# Mutating a nanobody against an aminoglycoside resistance protein

The target is an aminoglycoside resistance protein from Nocardioides.

Target sequence: MARSLVGEWGLTPDPDEDWGRSSHVVPVRTADGVPAVLKVATADPGTEHAALALQHWGGRGAVRLLRADPRRRAVLLERLERRDLTQDWDVHACEAVADLYRLLHVPAPPQLRPLTEHVGRHVDRLAALPRDAPLPRRMVEQCLAHLRDLGADTASTGTLVHGDLHYGNVLADTTGEWVAIAPQALSGDPHWEPAPLLWNRLEEAEGDVRRTVRVRFETVVDAAGLDEDRARAWAVVRLVLNAFWSVRSERPDPAYVTRMLTVLKAVQS

Starting nanobody sequence: QLQLVESGGGLVQAGGSMRLSCAASRNDDFRSMGWHRQAPGKQRELVAKIIRDLTFYADSVKGRFTISRDNTKNTVYLQMNSLKVEDTAVYYCAARVRETKETYWGQGTQVTVSS

Structure prediction before any mutation:
Amino acid sequence: MARSLVGEWGLTPDPDEDWGRSSHVVPVRTADGVPAVLKVATADPGTEHAALALQHWGGRGAVRLLRADPRRRAVLLERLERRDLTQDWDVHACEAVADLYRLLHVPAPPQLRPLTEHVGRHVDRLAALPRDAPLPRRMVEQCLAHLRDLGADTASTGTLVHGDLHYGNVLADTTGEWVAIAPQALSGDPHWEPAPLLWNRLEEAEGDVRRTVRVRFETVVDAAGLDEDRARAWAVVRLVLNAFWSVRSERPDPAYVTRMLTVLKAVQS
Amino acid sequence: QLQLVESGGGLVQAGGSMRLSCAASRNDDFRSMGWHRQAPGKQRELVAKIIRDLTFYADSVKGRFTISRDNTKNTVYLQMNSLKVEDTAVYYCAARVRETKETYWGQGTQVTVSS
Repeated sequence: MARSLVGEWGLTPDPDEDWGRSSHVVPVRTADGVPAVLKVATADPGTEHAALALQHWGGRGAVRLLRADPRRRAVLLERLERRDLTQDWDVHACEAVADLYRLLHVPAPPQLRPLTEHVGRHVDRLAALPRDAPLPRRMVEQCLAHLRDLGADTASTGTLVHGDLHYGNVLADTTGEWVAIAPQALSGDPHWEPAPLLWNRLEEAEGDVRRTVRVRFETVVDAAGLDEDRARAWAVVRLVLNAFWSVRSERPDPAYVTRMLTVLKAVQS
Repeated sequence: QLQLVESGGGLVQAGGSMRLSCAASRNDDFRSMGWHRQAPGKQRELVAKIIRDLTFYADSVKGRFTISRDNTKNTVYLQMNSLKVEDTAVYYCAARVRETKETYWGQGTQVTVSS
């Protein structure tokens, strides 16, 4: 797939810049010698509108889109530096992410799936989950209550959200500015956005997960000027849904479920 | 209009100590209060912050600086010990009001550390 697009689009592979051996991400140069990245996504529903979101942002806060083929889930992107937020102090990283929200959280184009539809399709199956499932019933009921309240609120849709904005998805451009990559874009609520900062990079918590999660949550909410109760409600929804999907998956991951529940308890402490 | 007024800045020798104060003109419910600094030609950077019951510090000041709030919650302090020349900057107080979600900034106070 990627090799045929290289030829079709007149691209030249750039082996000196090949950091991964993934067929999904290929450093290239255009016919004019401009450095770029060819990315071919898997058939994941979460990435369906990535090109639309990148185009809508127009390179403001997010990587610039040079070319797209939606049928093949292929995008040609500007080349960024390899430096990302994974090595930065997590307080600084959360502040950098909050700064990006100001650029990214614009009115959503009408083609994007509403966040309320995205999460709402799980309500009946979540409610029907057996009481002995490895997802405590109290947390299921809490999630369902939040979904009822948030689902009835018109503020829960209409804003273009990135959907997966965390340390590894924020790279430096050639001017040193932070930019977002890899959106899972929805027409949603800015308060949906912080949760990925909470469950990523937990290995560095070194046994103090509660403080680590609280510091990250309180930092990003403060820096972004978000409503803390609303951001917490969306974080609960995301964490319960993440655990639910793992419980229901072909290959359940009990350690991942435990991690989601640990973060859920921490964000509420 | 809420105003934040910093005090306590000035000239100090390297290795010395200084205490900054920031008083809010109203007794609002502040979600966060903290200190930022800006050295000449550099970007403003976070020094220390209190958000609810949490305190955090930039690595460059950890162990040397202590942030605290008055029990009445109108005033935030920055105790600066073992000062270094690189701590020279204008120090700004910042506070965020919980209800309005607005962040207010003080006008700044100069801290100059001489060798």

All structures and effects on binding described here are computed predictions, plausible estimates rather than measurements.

## Mutant 1: Positions 54 and 96

The binder's leucine 54 changes to phenylalanine and arginine 96 to tyrosine. Leu54, in CDR2, rests against target Arg214, Val215 and Glu218, while Arg96, in CDR3, forms a salt bridge with target Asp222.

This mutant is predicted to engage the target far less strongly than the starting design, which remains the baseline. Its position on the target is too uncertain to assign contacts. Added bulk at 54, lost charge at 96, or both could be responsible.

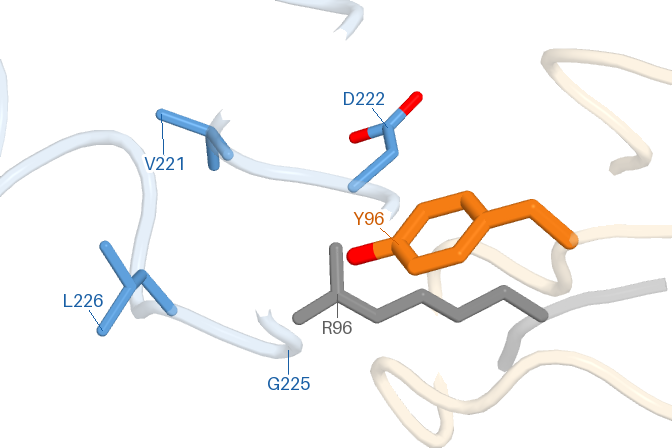
Arginine 96 to tyrosine, with the old side chain gray, the new one orange, and target Val221, Asp222, Gly225 and Leu226 blue. These views use one predicted model apiece and draw its polar contacts as dashes; the description keeps to bonds found in a majority of the models.

## Mutant 2: Position 51

The mutation is isoleucine 51 to arginine, in CDR2. Ile51 lies against a target helix at Glu218 and Asp222.

Predicted affinity is severely compromised, and Ile51 stays. No reliable binding arrangement emerges. Although arginine complements the nearby acids in charge, its long side chain may not fit the space that isoleucine fills.

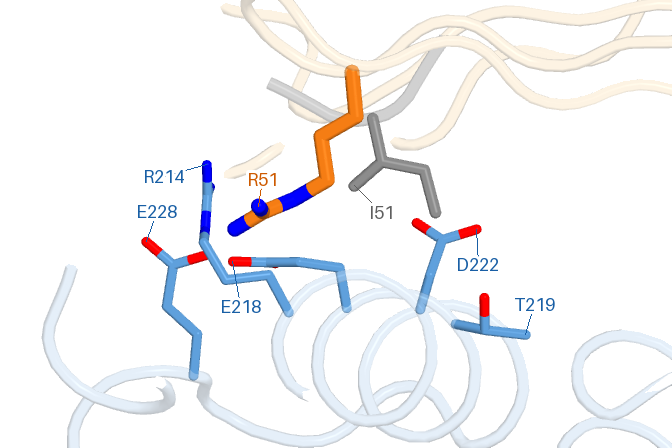
Isoleucine 51 to arginine, superimposed on the baseline pose, near target Arg214, Glu218, Thr219, Asp222 and Glu228.

## Mutant 3: Positions 55 and 58

In CDR2, threonine 55 and alanine 58 both change to tyrosine. Thr55 hydrogen-bonds through its backbone to target Arg211, and Ala58 only grazes target Trp89.

For predicted binding, the pair is essentially inconsequential, and neither mutation is kept. Tyr55 retains the backbone bond, which needs no particular side chain. Tyr58 settles against target Trp89 and His92, but this added contact brings the mutant no net advantage.

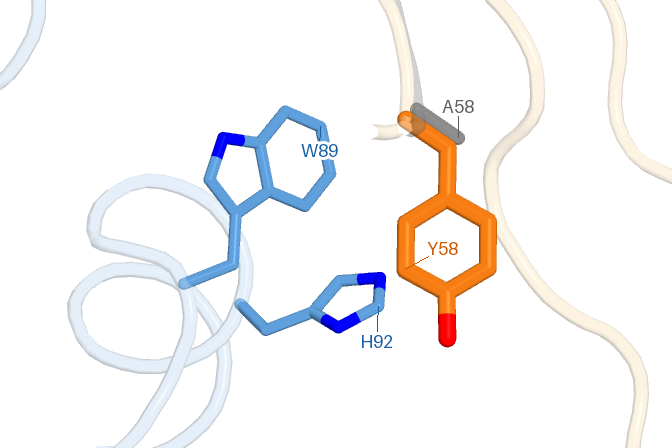
Alanine 58 to tyrosine, beside target Trp89 and His92.

## Mutant 4: Position 52

The mutation is arginine 52 to lysine, in CDR2. Arg52 forms a salt bridge with target Glu218 but also lies near the target's positively charged Arg214 and Arg232.

The change is expected to improve binding, and this mutant becomes the baseline. Lys52 keeps the bridge to Glu218, adds one to target Glu228 and no longer crowds Arg214, although Arg232 remains close. Its compact charged tip probably fits better among these mixed charges than arginine's broad guanidinium group.

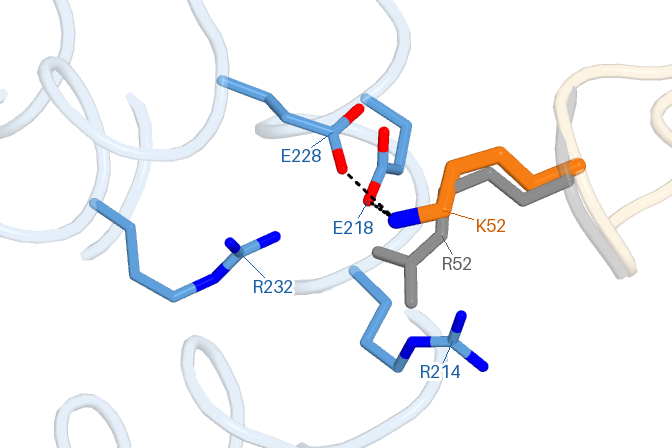
Arginine 52 to lysine, among target Arg214, Glu218, Glu228 and Arg232.

## Mutant 5: Positions 53 and 101

Aspartate 53 in CDR2 and lysine 101 in CDR3 both change to threonine. Asp53 forms a salt bridge with target Arg214, and Lys101 lies along a target loop at Gly225 and Leu226.

All told, the mutant is predicted to bind more strongly, and both mutations enter the baseline. Thr53 has no persistent target contact, while Thr101 meets target Arg102 and Ala224. Elsewhere, binder Glu99 moves against target Asp227, binder Lys49 loses its bridge to target Asp222, and binder Lys52 sits less snugly against target Glu218. A small neutral residue may suit the surface beside Arg102, but this comparison cannot divide the credit.

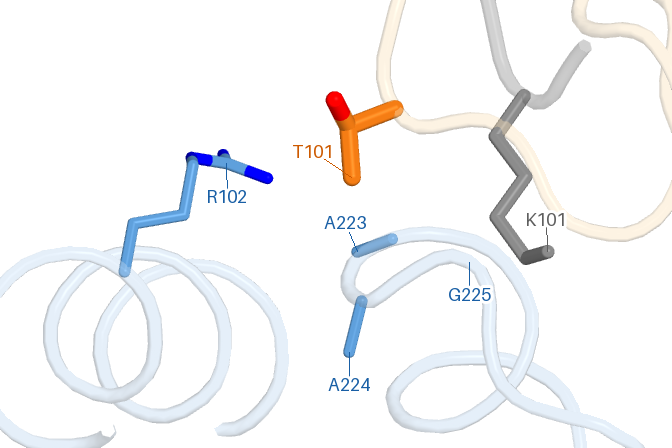
Lysine 101 to threonine, with the old binder superimposed on the new pose, near target Arg102, Ala223, Ala224 and Gly225.

## Mutant 6: Position 52

The binder's lysine 52 changes to threonine. In the current baseline, Lys52 bridges target Glu218 and Glu228, with target Arg214 and Arg232 nearby.

Bearing this mutation, the binder is predicted to bind far less strongly, so Lys52 is retained. Thr52 makes only glancing contact with the glutamates. The salt bridges it gives up apparently outweigh any repulsion it relieves.

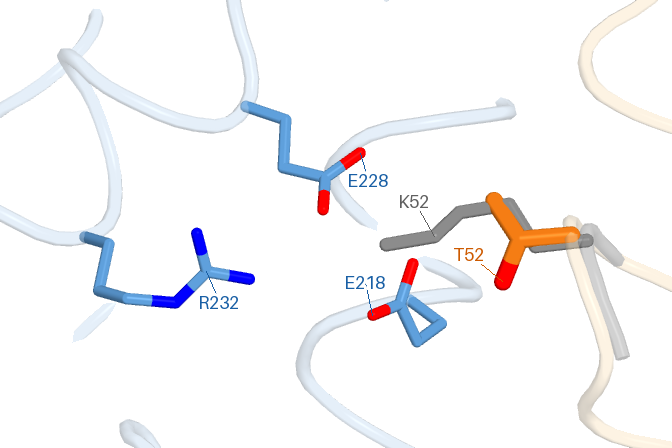
Lysine 52 to threonine, near target Glu218, Glu228 and Arg232.

## Mutant 7: Position 99

The mutation is glutamate 99 to alanine, in CDR3. Glu99 touches target Asp227, placing like charges close together.

The modelled mutant engages the target much less strongly than the baseline and is set aside. Ala99 has no lasting target contact. Binder Arg31 loses its hydrogen bond to the backbone of target Glu218 and its contact with target Val221, although binder Lys49 regains its bridge to target Asp222. Glu99 may therefore help seat the wider interface despite its apparently unfavorable charge.

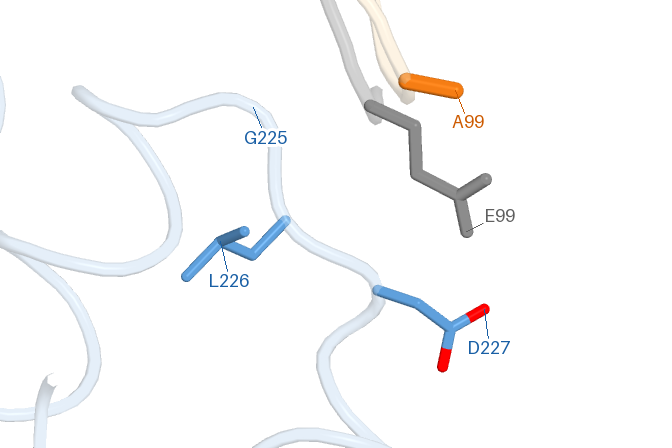
Glutamate 99 to alanine, beside target Gly225, Leu226 and Asp227.

## Mutant 8: Position 51

The binder's isoleucine 51 changes to leucine. Ile51 still rests against target Glu218 and Asp222.

Computed affinity falls sharply, and the baseline stands. The mutant cannot be placed reliably on the target. Because leucine matches isoleucine in size and, like arginine, fares badly, the position probably depends on isoleucine's particular shape, branched close to the backbone.

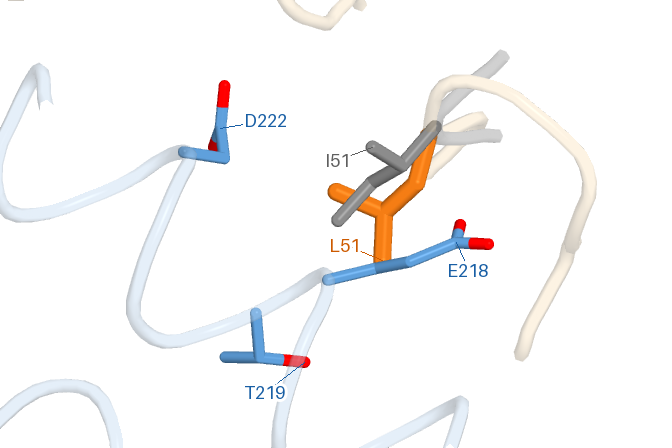
Isoleucine 51 to leucine, near target Glu218, Thr219 and Asp222.

## Mutant 9: Positions 31 and 100

Arginine 31 in CDR1 and threonine 100 in CDR3 both change to histidine. Arg31 forms salt bridges with target Glu218, Asp222 and Glu228, hydrogen-bonds to the Glu218 backbone and touches target Val221. Thr100 only brushes target Asp222 and Gly225.

For predicted binding, the pair is harmful, and neither mutation is kept. His31 touches and hydrogen-bonds to Asp222 alone, while His100 remains peripheral. Loss of the arginine's network is the likelier cause, although neither change is tested separately.

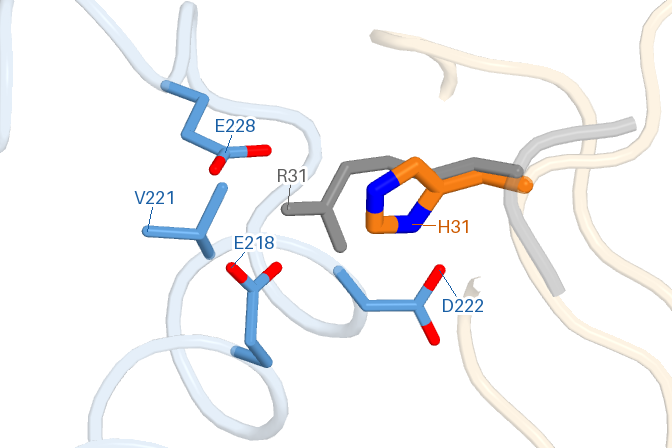
Arginine 31 to histidine, with target Glu218, Val221, Asp222 and Glu228.

## Mutant 10: Position 96

The binder's arginine 96 changes to glutamine. Arg96 lies against target Asp222 and Ala223, forming a salt bridge with the aspartate.

The mutation is expected to weaken binding greatly, so Arg96 stays. The prediction yields no dependable complex. Glutamine can hydrogen-bond but is shorter and neutral, which suggests that a positive charge reaching Asp222 matters. Mutant 1 also lacks that charge.

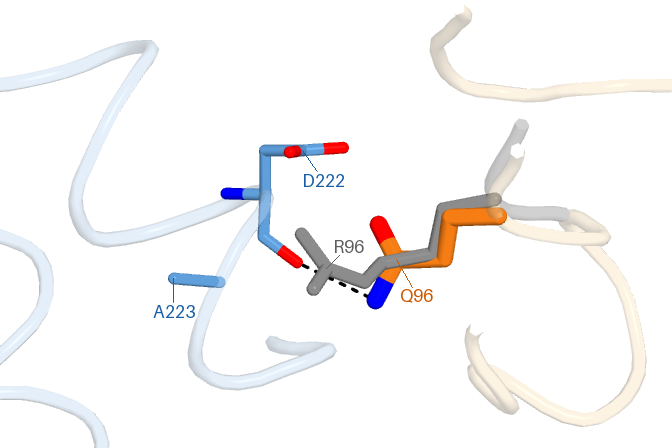
Arginine 96 to glutamine, beside target Asp222 and Ala223.

## Mutant 11: Position 98

The mutation is arginine 98 to asparagine, in CDR3. Arg98 forms a salt bridge with target Glu228 in the starting design.

Overall, the mutant is predicted to bind about as well as the baseline and is not adopted. Asn98 makes no sustained target contact. Binder Arg31 and Lys52 already pair with Glu228, which may make another positive partner redundant.

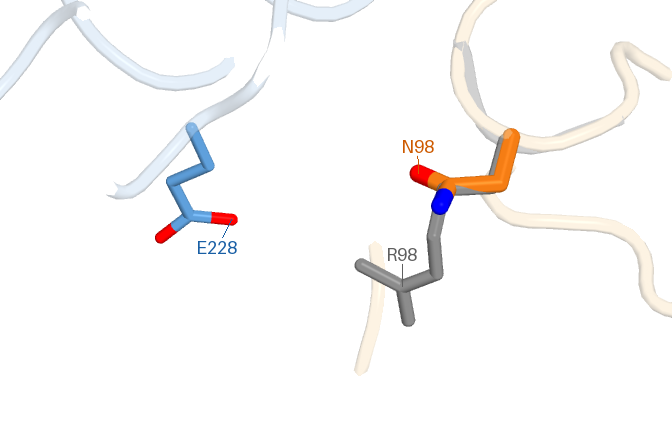
Arginine 98 to asparagine, with target Glu228.

## Mutant 12: Position 54

The binder's leucine 54 changes to tryptophan. Leu54 sits against the target helix at Arg214, Val215 and Glu218.

With tryptophan here, the binder is predicted to bind far less strongly, and Leu54 is retained. Trp54 still touches Arg214 and Glu218 but trades Val215 for target Arg210. The large ring probably cannot settle against the valine as leucine does, a difficulty that phenylalanine in mutant 1 may share.

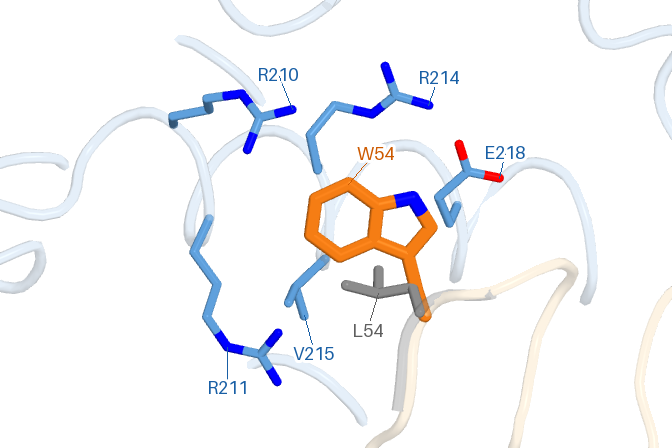
Leucine 54 to tryptophan, near target Arg210, Arg211, Arg214, Val215 and Glu218.

## Mutant 13: Position 32

The mutation is serine 32 to aspartate, in CDR1. Ser32 hydrogen-bonds to target Asp222.

This mutant is predicted to engage the target far more weakly than the baseline and is dropped. Its bound orientation is unresolved. Replacing a small hydrogen-bond donor with a carboxylate presumably turns attraction to Asp222 into repulsion.

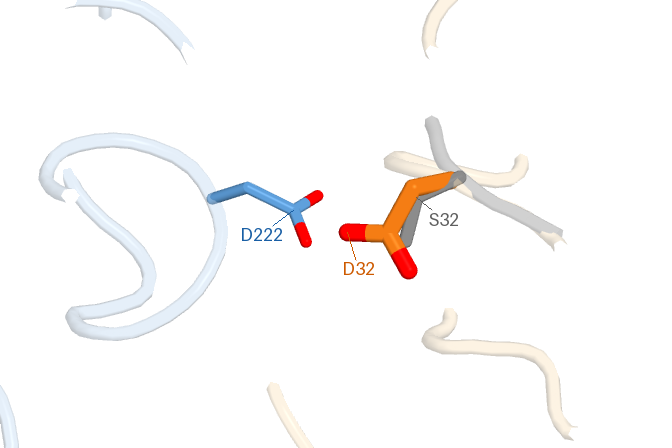
Serine 32 to aspartate, superimposed on the baseline pose, beside target Asp222.

## Mutant 14: Positions 56 and 101

The binder's phenylalanine 56 changes to isoleucine and threonine 101 to lysine. Phe56, in CDR2, contacts target Trp89 and Val91, while Thr101 meets target Arg102 and Ala224.

Predicted affinity is essentially unaltered, and the baseline stands. Ile56 touches Trp89, Val91 and also target Val215, while Lys101 shifts to target Gly225. Binder Lys52 and Arg96 gain contacts, whereas binder Arg31 and Glu99 lose some. The mutations could each be neutral, or their effects could cancel.

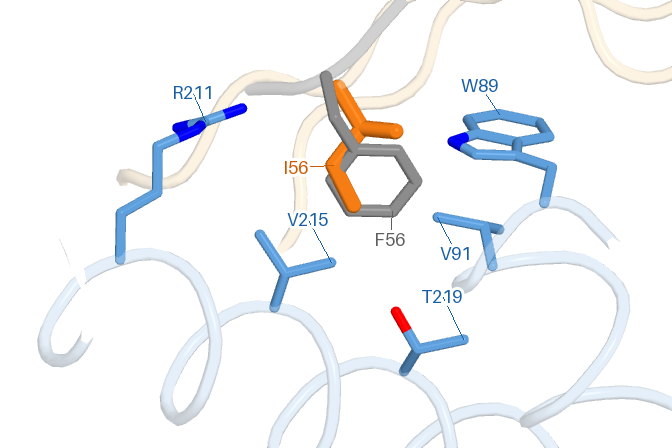
Phenylalanine 56 to isoleucine in the double mutant, with target Trp89, Val91, Arg211, Val215 and Thr219.

## Mutant 15: Position 56

The binder's phenylalanine 56 changes to isoleucine, this time alone. Phe56 rests against target Trp89 and Val91.

For predicted binding, the mutation is beneficial, and it joins the baseline. Ile56 touches the same residues, so the contacts alone do not explain the gain, though a smaller branched side chain may fit this hydrophobic patch better. Mutant 14 differs only in carrying Lys101, which suggests that lysine there offsets the benefit.

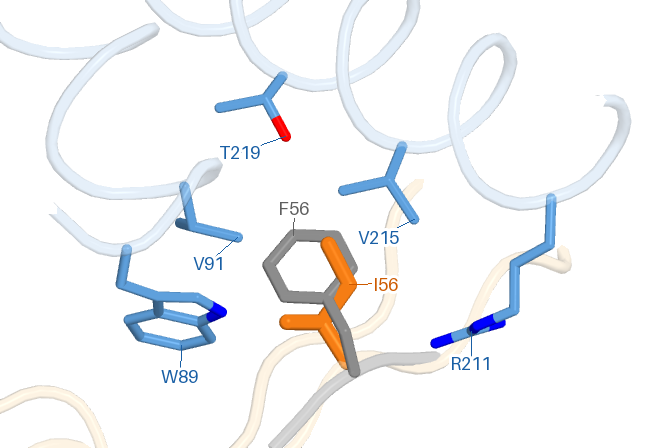
Phenylalanine 56 to isoleucine alone, with target Trp89, Val91, Arg211, Val215 and Thr219.

## What the target wants from a binder

Mutant 15 is the best design overall and is predicted to bind far better than the start. It carries arginine 52 to lysine, aspartate 53 to threonine, phenylalanine 56 to isoleucine and lysine 101 to threonine, and its interface is modelled with confidence.

Final sequence: QLQLVESGGGLVQAGGSMRLSCAASRNDDFRSMGWHRQAPGKQRELVAKIIKTLTIYADSVKGRFTISRDNTKNTVYLQMNSLKVEDTAVYYCAARVRETTETYWGQGTQVTVSS

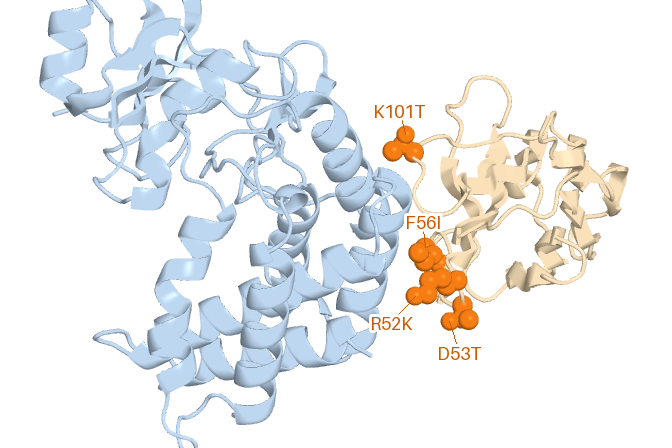
The final complex, with the target pale blue, the binder pale orange and the side chains that differ from the start as orange spheres.

The predictions favor a binder that meets the target's acidic cluster of Glu218, Asp222 and Glu228 with well-placed positive charges: arginine at 31 and 96, and lysine at 52. A small hydrogen-bond donor, serine at 32, supports them.

Around these, the predictions favor aliphatic side chains of particular shapes: isoleucine at 51 and leucine at 54 against the target helix, and isoleucine at 56 against target Trp89 and Val91. In CDR3, threonine is preferred to lysine at 101, and glutamate to alanine at 99. Binder positions 55, 58 and 98 appear more tolerant.

On these predictions, the changes to avoid are removing the charges at 31, 52, 96 or 99, placing an acid at 32, reshaping the side chain at 51 and introducing a bulky ring at 54.